A single tyrosine, the only one in the chain, sits among the leucines, isoleucines and valines that line the helical binding site on centromere protein X from Parabasalia. The sequence used here may be just one domain of the protein.

The target: MAEEAKFRTATIKAIIESALADQNDDQKLRIPPTTVELIAEYLRCVVVEATERAADVAGDEKVIDESHLEKILPQLLLDIA

The starting design, a helical minibinder of 88 residues: SSPLVDGFLAVVVVLAIKVRSGEMSKEEFKDALADEVENLIKNGELESLLEELSELEEETEDPEEKILLMLLKAIVKYFKKKLEEKKN

Computed backbone of the complex, before any changes:
Amino acid sequence: MAEEAKFRTATIKAIIESALADQNDDQKLRIPPTTVELIAEYLRCVVVEATERAADVAGDEKVIDESHLEKILPQLLLDIA
Amino acid sequence: SSPLVDGFLAVVVVLAIKVRSGEMSKEEFKDALADEVENLIKNGELESLLEELSELEEETEDPEEKILLMLLKAIVKYFKKKLEEKKN
């Protein structure tokens, strides 16, 4: 049985809660579990899109690497935000 | 675990959420990422972040995590280059 690929949901939650608390230190920020799951799914979608665009640039190359991501990055940043 | 990597990931995600919610424009998003990279340079942490990203990329066997780590590295390098171009 294959484990799903994941970004460690608890780690993502802790990181985001800490970052948001630092920006809004006079209010307690709560992140519902459903919001954490949406963020994890968002990151998964970003990775899928980045991979597809990098593969298109790589053409016949066998391995996607950082150089392919660098080529697609300027437009990707505009599209994922 | 790497506090530098975790911190940078959090910044990217929080900024993206603000853009998607309408709190921030896409131009402000890029500017804010550039500002974060500039802070890493000023704090002397940029090369440590890149090194830790590379180490985590080599350690992980999860393909999605590998791509995310490579993407974070590409983002850091992209804005580092943009900041260098502004300095001439």

Every structure and binding effect described here is computed, and none has been measured. Each design is made from, and compared with, the best one so far, called the template. Changes are always to the binder.

What does E65S + K73N do? In the binder's fourth helix, E65 rests against target F7, and K73 forms a salt bridge with target E66. Predicted binding is about the same, so the template stays. S65 only grazes F7, while N73 hydrogen-bonds to E66, which may make up for the missing bridge.

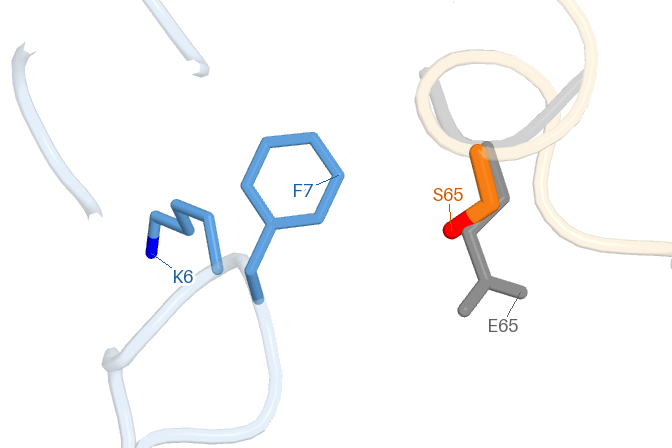
E65S beside target K6 and F7, with the old side chain gray, the new one orange and target residues blue, as in all the close-ups. The close-ups each come from a single predicted structure, whose polar contacts are dashed; the discussion ignores those that don't recur across predictions.

How does K18L + K26R + E64L fare? Binder K18 brushes target Q23, K26 lies against target L78 and hydrogen-bonds to its backbone, and E64 touches target V47 and pairs with R44. Predicted binding is weaker. L18 has no steady partner, and R26 keeps the hydrogen bond but not the packing. L64 trades the salt bridge for contact with target A5, K6 and F7. Any of these changes could be responsible.

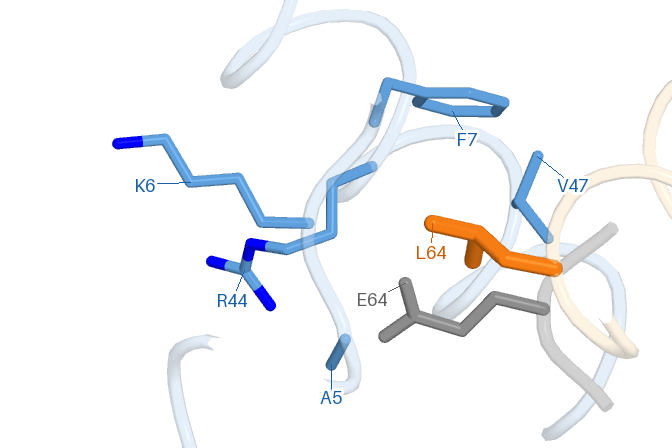
E64L among target A5, K6, F7, R44 and V47.

What about K26I + E65H + F79N? Binder K26 holds target L78, E65 meets F7, and F79 leans on L77. The result is a large predicted loss. H65 gains a hydrogen bond to target R8, but I26 cannot bond to the L78 backbone and N79 leaves the interface. Binder K30, I75 and Y78 also lose contacts with target L77 and L78, suggesting that the hold on the target's end has loosened.

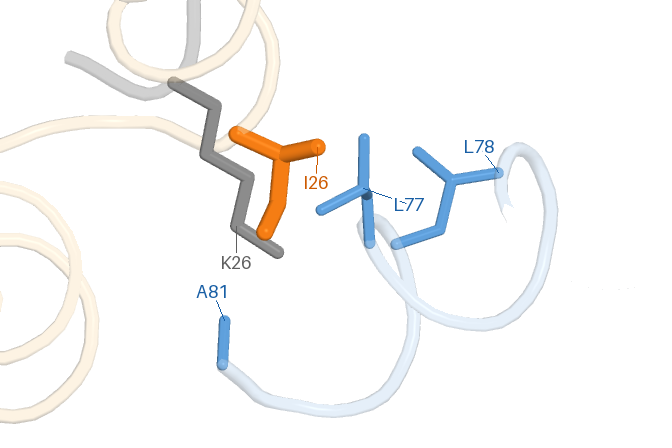
K26I near target L77, L78 and A81.

Where does F29S + M70K lead? F29, in the binder's second helix, covers target L77 and A81, while M70 lies against target D65 and L69. This design comes out far behind in the prediction. K70 still reaches L69 and adds target I64, but S29 makes no lasting contact, and binder K30 and I75 lose their partners. Replacing greasy side chains with polar ones probably leaves these leucines poorly covered.

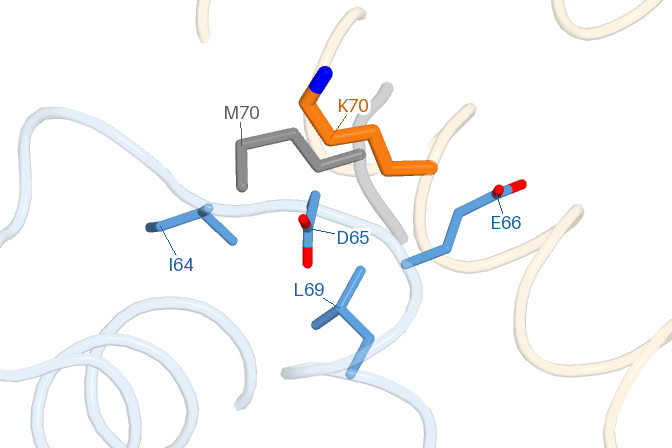
M70K with target I64, D65, E66 and L69.

What happens with A10W + K26E + L71F? Binder A10 touches target I15, K26 holds L78, and L71 meets L76. Predicted binding is far weaker, and the binder has no reliable placement on the target. Crowding by the larger rings and the reversed charge are both plausible causes, but there are no trustworthy contacts to decide between them.

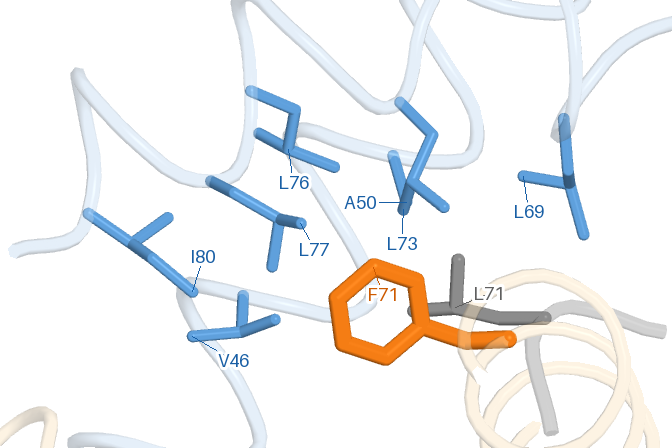
L71F with target V46, A50, L69, L73, L76, L77 and I80.

Does E65K matter on its own? The template's glutamate rests against target F7. The prediction is essentially unchanged. Lysine touches the same ring, so the contact probably depends on the side chain's carbon stem more than its charge.

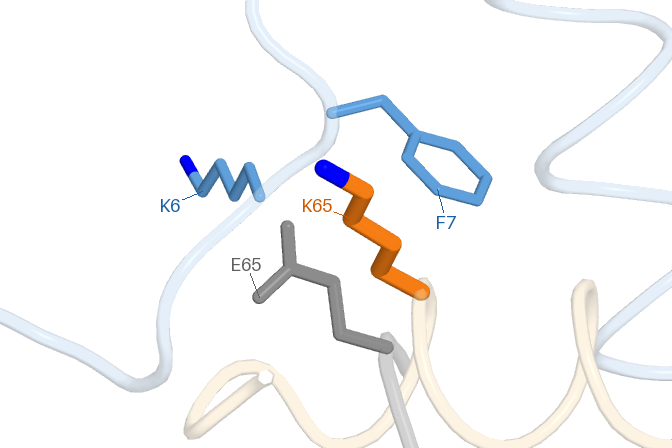
E65K next to target K6 and F7.

What does I17F bring? I17, in the binder's first helix, contacts target I39. Predicted binding is stronger, and this design becomes the template. F17 keeps I39 and also reaches target L38 and Y42, while binder V13 picks up I39. The broad ring seems to fill a hydrophobic patch that isoleucine only partly covered.

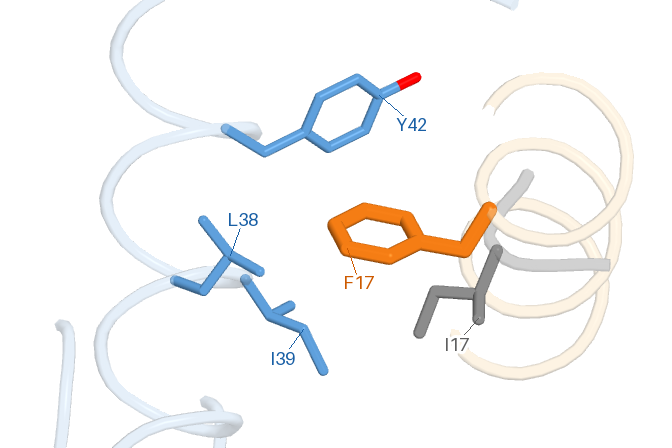
I17F with target L38, I39 and Y42.

How does R20K + A74I compare? Binder R20 touches target Y42 and A81 and hydrogen-bonds to the I80 backbone. A74 only skims target E66, L69, E70 and L73. The design comes out level in the prediction and is not kept. I74 settles against all of those neighbours, but K20 lets go of A81. Binder K73 and K77 stop packing against target E66, and binder E57 ends up near that like charge, so gains and losses may cancel.

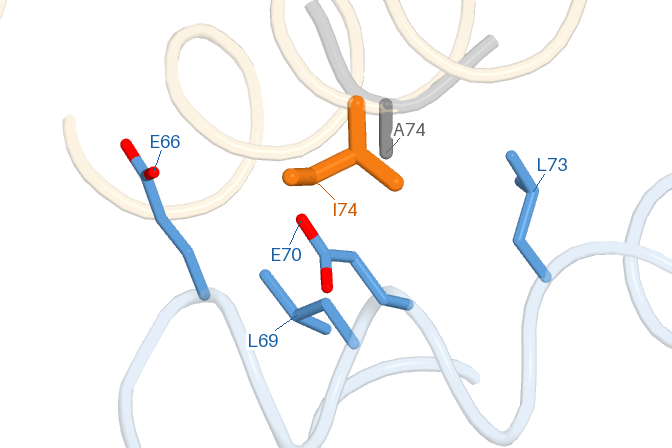
A74I facing target E66, L69, E70 and L73.

And I67M? Binder I67 sits against target V47. Predicted binding holds steady, as does the template. Methionine extends to target T51 and L69, but a salt bridge between binder E65 and target R8 disappears. That loss, or the cost of ordering a flexible side chain, may offset the added reach.

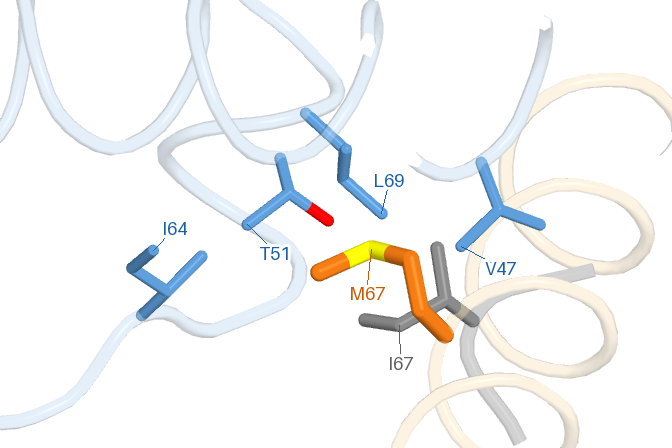
I67M among target V47, T51, I64 and L69.

What comes of R20K + E65M + A74V? Binder R20 contacts target Y42, I80 and A81, E65 now pairs with target R8, and A74 hovers near target E66, L69, E70 and L73. The modelled interface improves, and all three changes enter the template. V74 fits against those neighbours, while K20 keeps only Y42 and M65 grazes target T11. Valine's fit is an appealing explanation, but isoleucine reached the same residues without a net gain, and no change is isolated here.

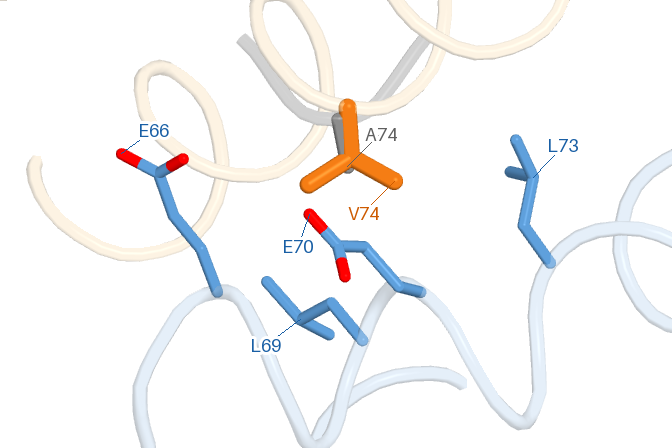
A74V facing target E66, L69, E70 and L73.

What is the effect of I67Y + L68Y + I75L? Binder I67 and L68 both touch target V47, and I75 meets L73 and L77. The design scores far below the template in predicted binding, with no dependable bound arrangement. Adjacent tyrosines may be too bulky and polar for the surface around V47, though I75L could contribute too.

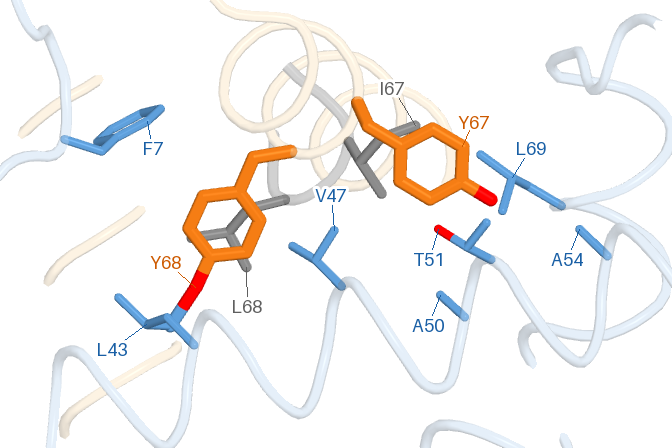
I67Y and L68Y with target F7, L43, V47, A50, T51, A54 and L69.

How about G7R + E64R? Binder G7 just brushes target A19, and E64 lies against target F7 and V47. There is no clear predicted difference, and neither change is kept. Binder R7 finds no steady partner. R64 forms a salt bridge with target E4 but also approaches the positive R44, so attraction and repulsion may balance.

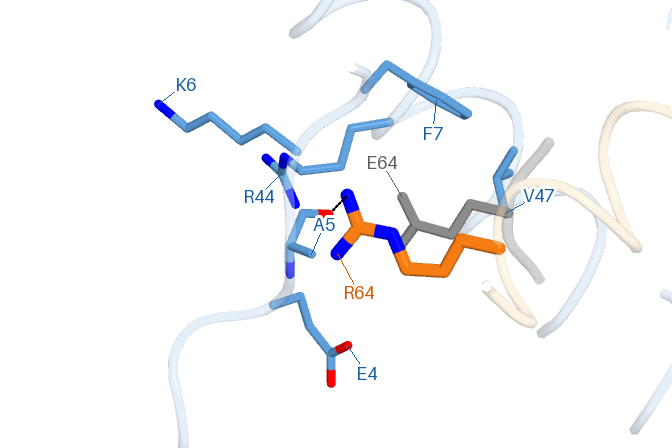
E64R among target E4, A5, K6, F7, R44 and V47.

What follows from L9F + D62E + Y78W? Binder L9 contacts target I15 and L43, D62 sits in a loop with no regular partner, and Y78 covers target L73, P74 and L77. The modelled interface deteriorates. F9 adds target I16, E62 grazes R8, and W78 keeps the tyrosine's partners. However, binder V13 loses target L43 and F17 loses L38, hinting that the extra bulk displaces the first helix.

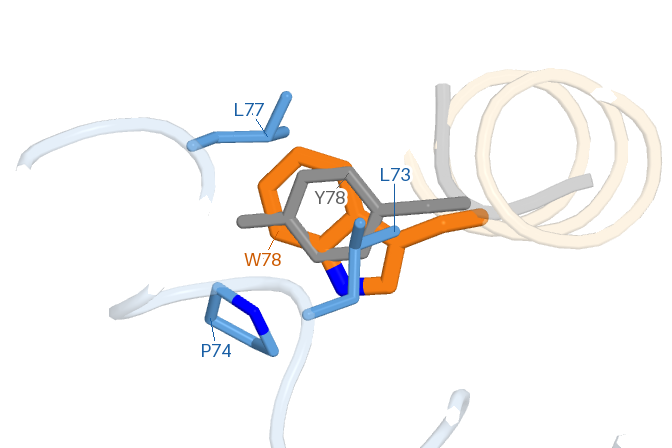
Y78W with target L73, P74 and L77.

Where does V74I + Y78H land? Binder V74 lies against target E66, L69, E70 and L73, and Y78 spans L73, P74 and L77. It falls behind in the prediction. I74 keeps valine's partners, whereas H78 retains only L73. The smaller, more polar ring is the likelier cause, although the two changes are not separated.

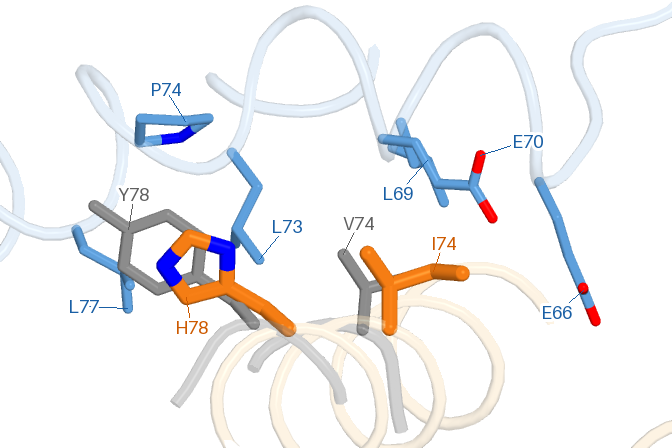
V74I and Y78H with target E66, L69, E70, L73, P74 and L77.

What does D6N + E64L give? Binder D6 touches target I15 and A19, and E64 touches F7 and V47. It gives a predicted gain, and both changes join the template. N6 hydrogen-bonds to target S18, while L64 nestles against target A5, K6, F7 and V47. Either could help. E64L also appeared in an earlier design with weaker predicted binding, so its companions or the surrounding template evidently matter.

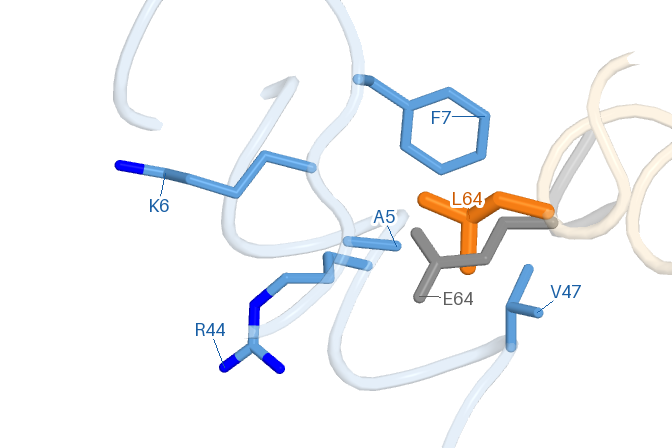
E64L with target A5, K6, F7, R44 and V47.

How does N6M perform? Binder N6 lies against target I15 and S18, hydrogen-bonding to the serine. Predicted binding is weaker. Methionine touches both residues but loses that bond, and binder F17 slips from target I39. This single change suggests that a polar partner for S18 is worth more than extra hydrophobic surface.

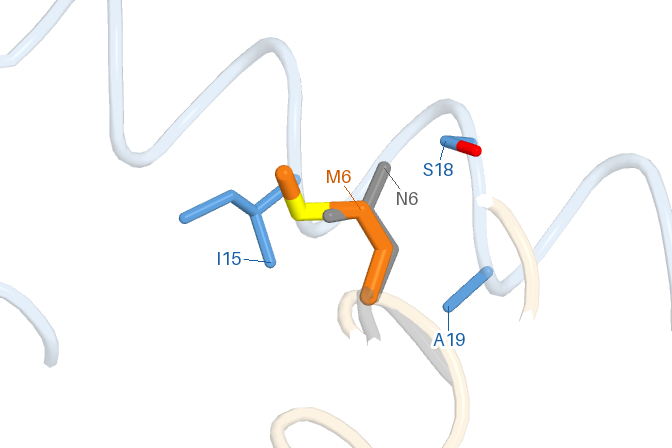
N6M beside target I15, S18 and A19.

What about V19I + F29M + K73E? Binder V19 touches target A81, F29 covers L77 and A81, and K73 pairs with E66. Predicted binding drops sharply. I19 keeps its contact, but M29 hardly reaches its partners, and binder K30 and I75 lose target L78 and L77. E73 also puts a negative charge beside target E66. Both poorer packing and repulsion probably contribute.

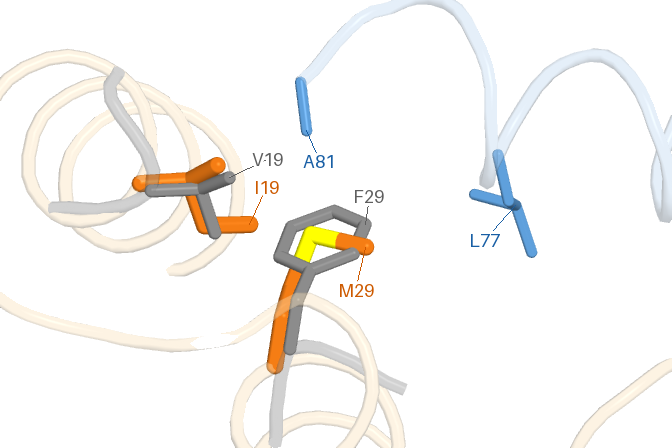
F29M and V19I near target L77 and A81.

What does F29A do alone? The binder's ring sits against target L77 and A81. The outcome is a predicted loss. Alanine has no steady contact, and binder K30, I75 and Y78 lose target L78, L77 and P74, respectively. K30 and I75 also lost these contacts in the designs with serine or methionine here, so phenylalanine appears to hold this whole corner together.

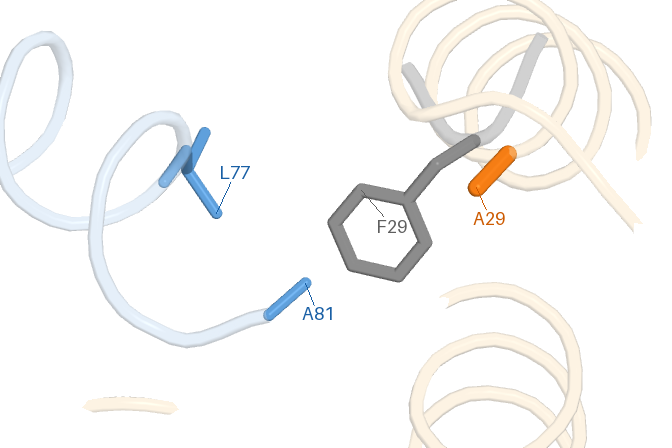
F29A near target L77 and A81.

How does N6Y + L9D + K26L turn out? Binder N6 bonds to target S18, L9 contacts I15 and L43, and K26 bonds to the L78 backbone. Predicted binding is much weaker. Both hydrogen bonds vanish, D9 only skims I15, and binder F17 loses target L38 and Y42. A carboxylate probably suits this hydrophobic spot poorly, though it cannot take the blame alone.

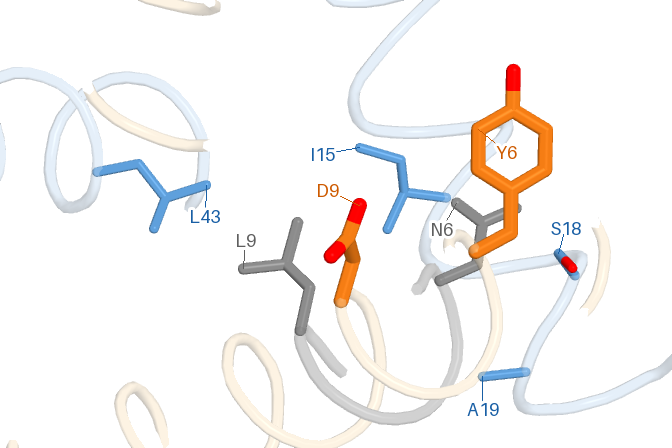
N6Y and L9D with target I15, S18, A19 and L43.

The best design overall carries D6N + I17F + R20K + E64L + E65M + A74V. Its modelled interface is confident, and its predicted binding is far stronger than that of the starting design.

Its sequence: SSPLVNGFLAVVVVLAFKVKSGEMSKEEFKDALADEVENLIKNGELESLLEELSELEEETEDPLMKILLMLLKVIVKYFKKKLEEKKN

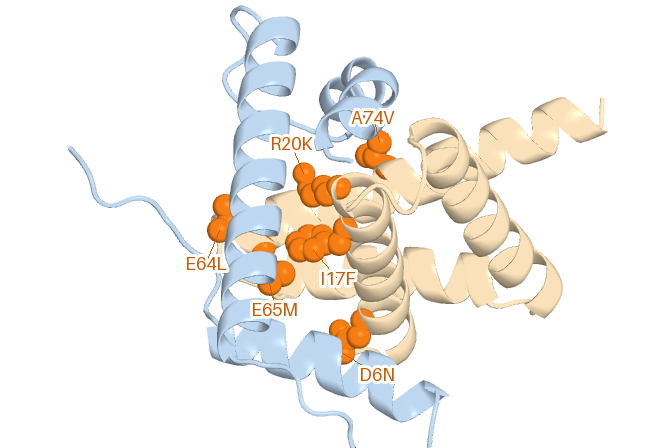
The final complex, with the target pale blue, the binder pale orange and the side chains that differ from the start as orange spheres.

For this target, the predictions favor a fitted hydrophobic surface with a few polar anchors. The clearest evidence is for phenylalanine at binder position 17, against target L38, I39 and Y42, and at 29, against L77 and A81, along with asparagine at 6 to hydrogen-bond with target S18.

With less certainty, since the changes mostly came in groups, they favor aliphatic side chains at binder positions 9, 64, 67 and 68 for the surface formed by target F7, I15, L43 and V47. Binder M70, L71, V74, I75, Y78 and F79 cover the target's last helix and its approach. Lysine at binder position 26 bonds to the target L78 backbone, and lysines at 73 and 77 pair with target E66. Position 65 tolerates varied side chains.

The predictions argue against shrinking binder F29 or giving up the hydrogen bond at position 6. They also caution against acids at binder positions 9, 26 and 73, small polar replacements at 78 and 79, and bulky rings at 9, 10, 67, 68 and 71.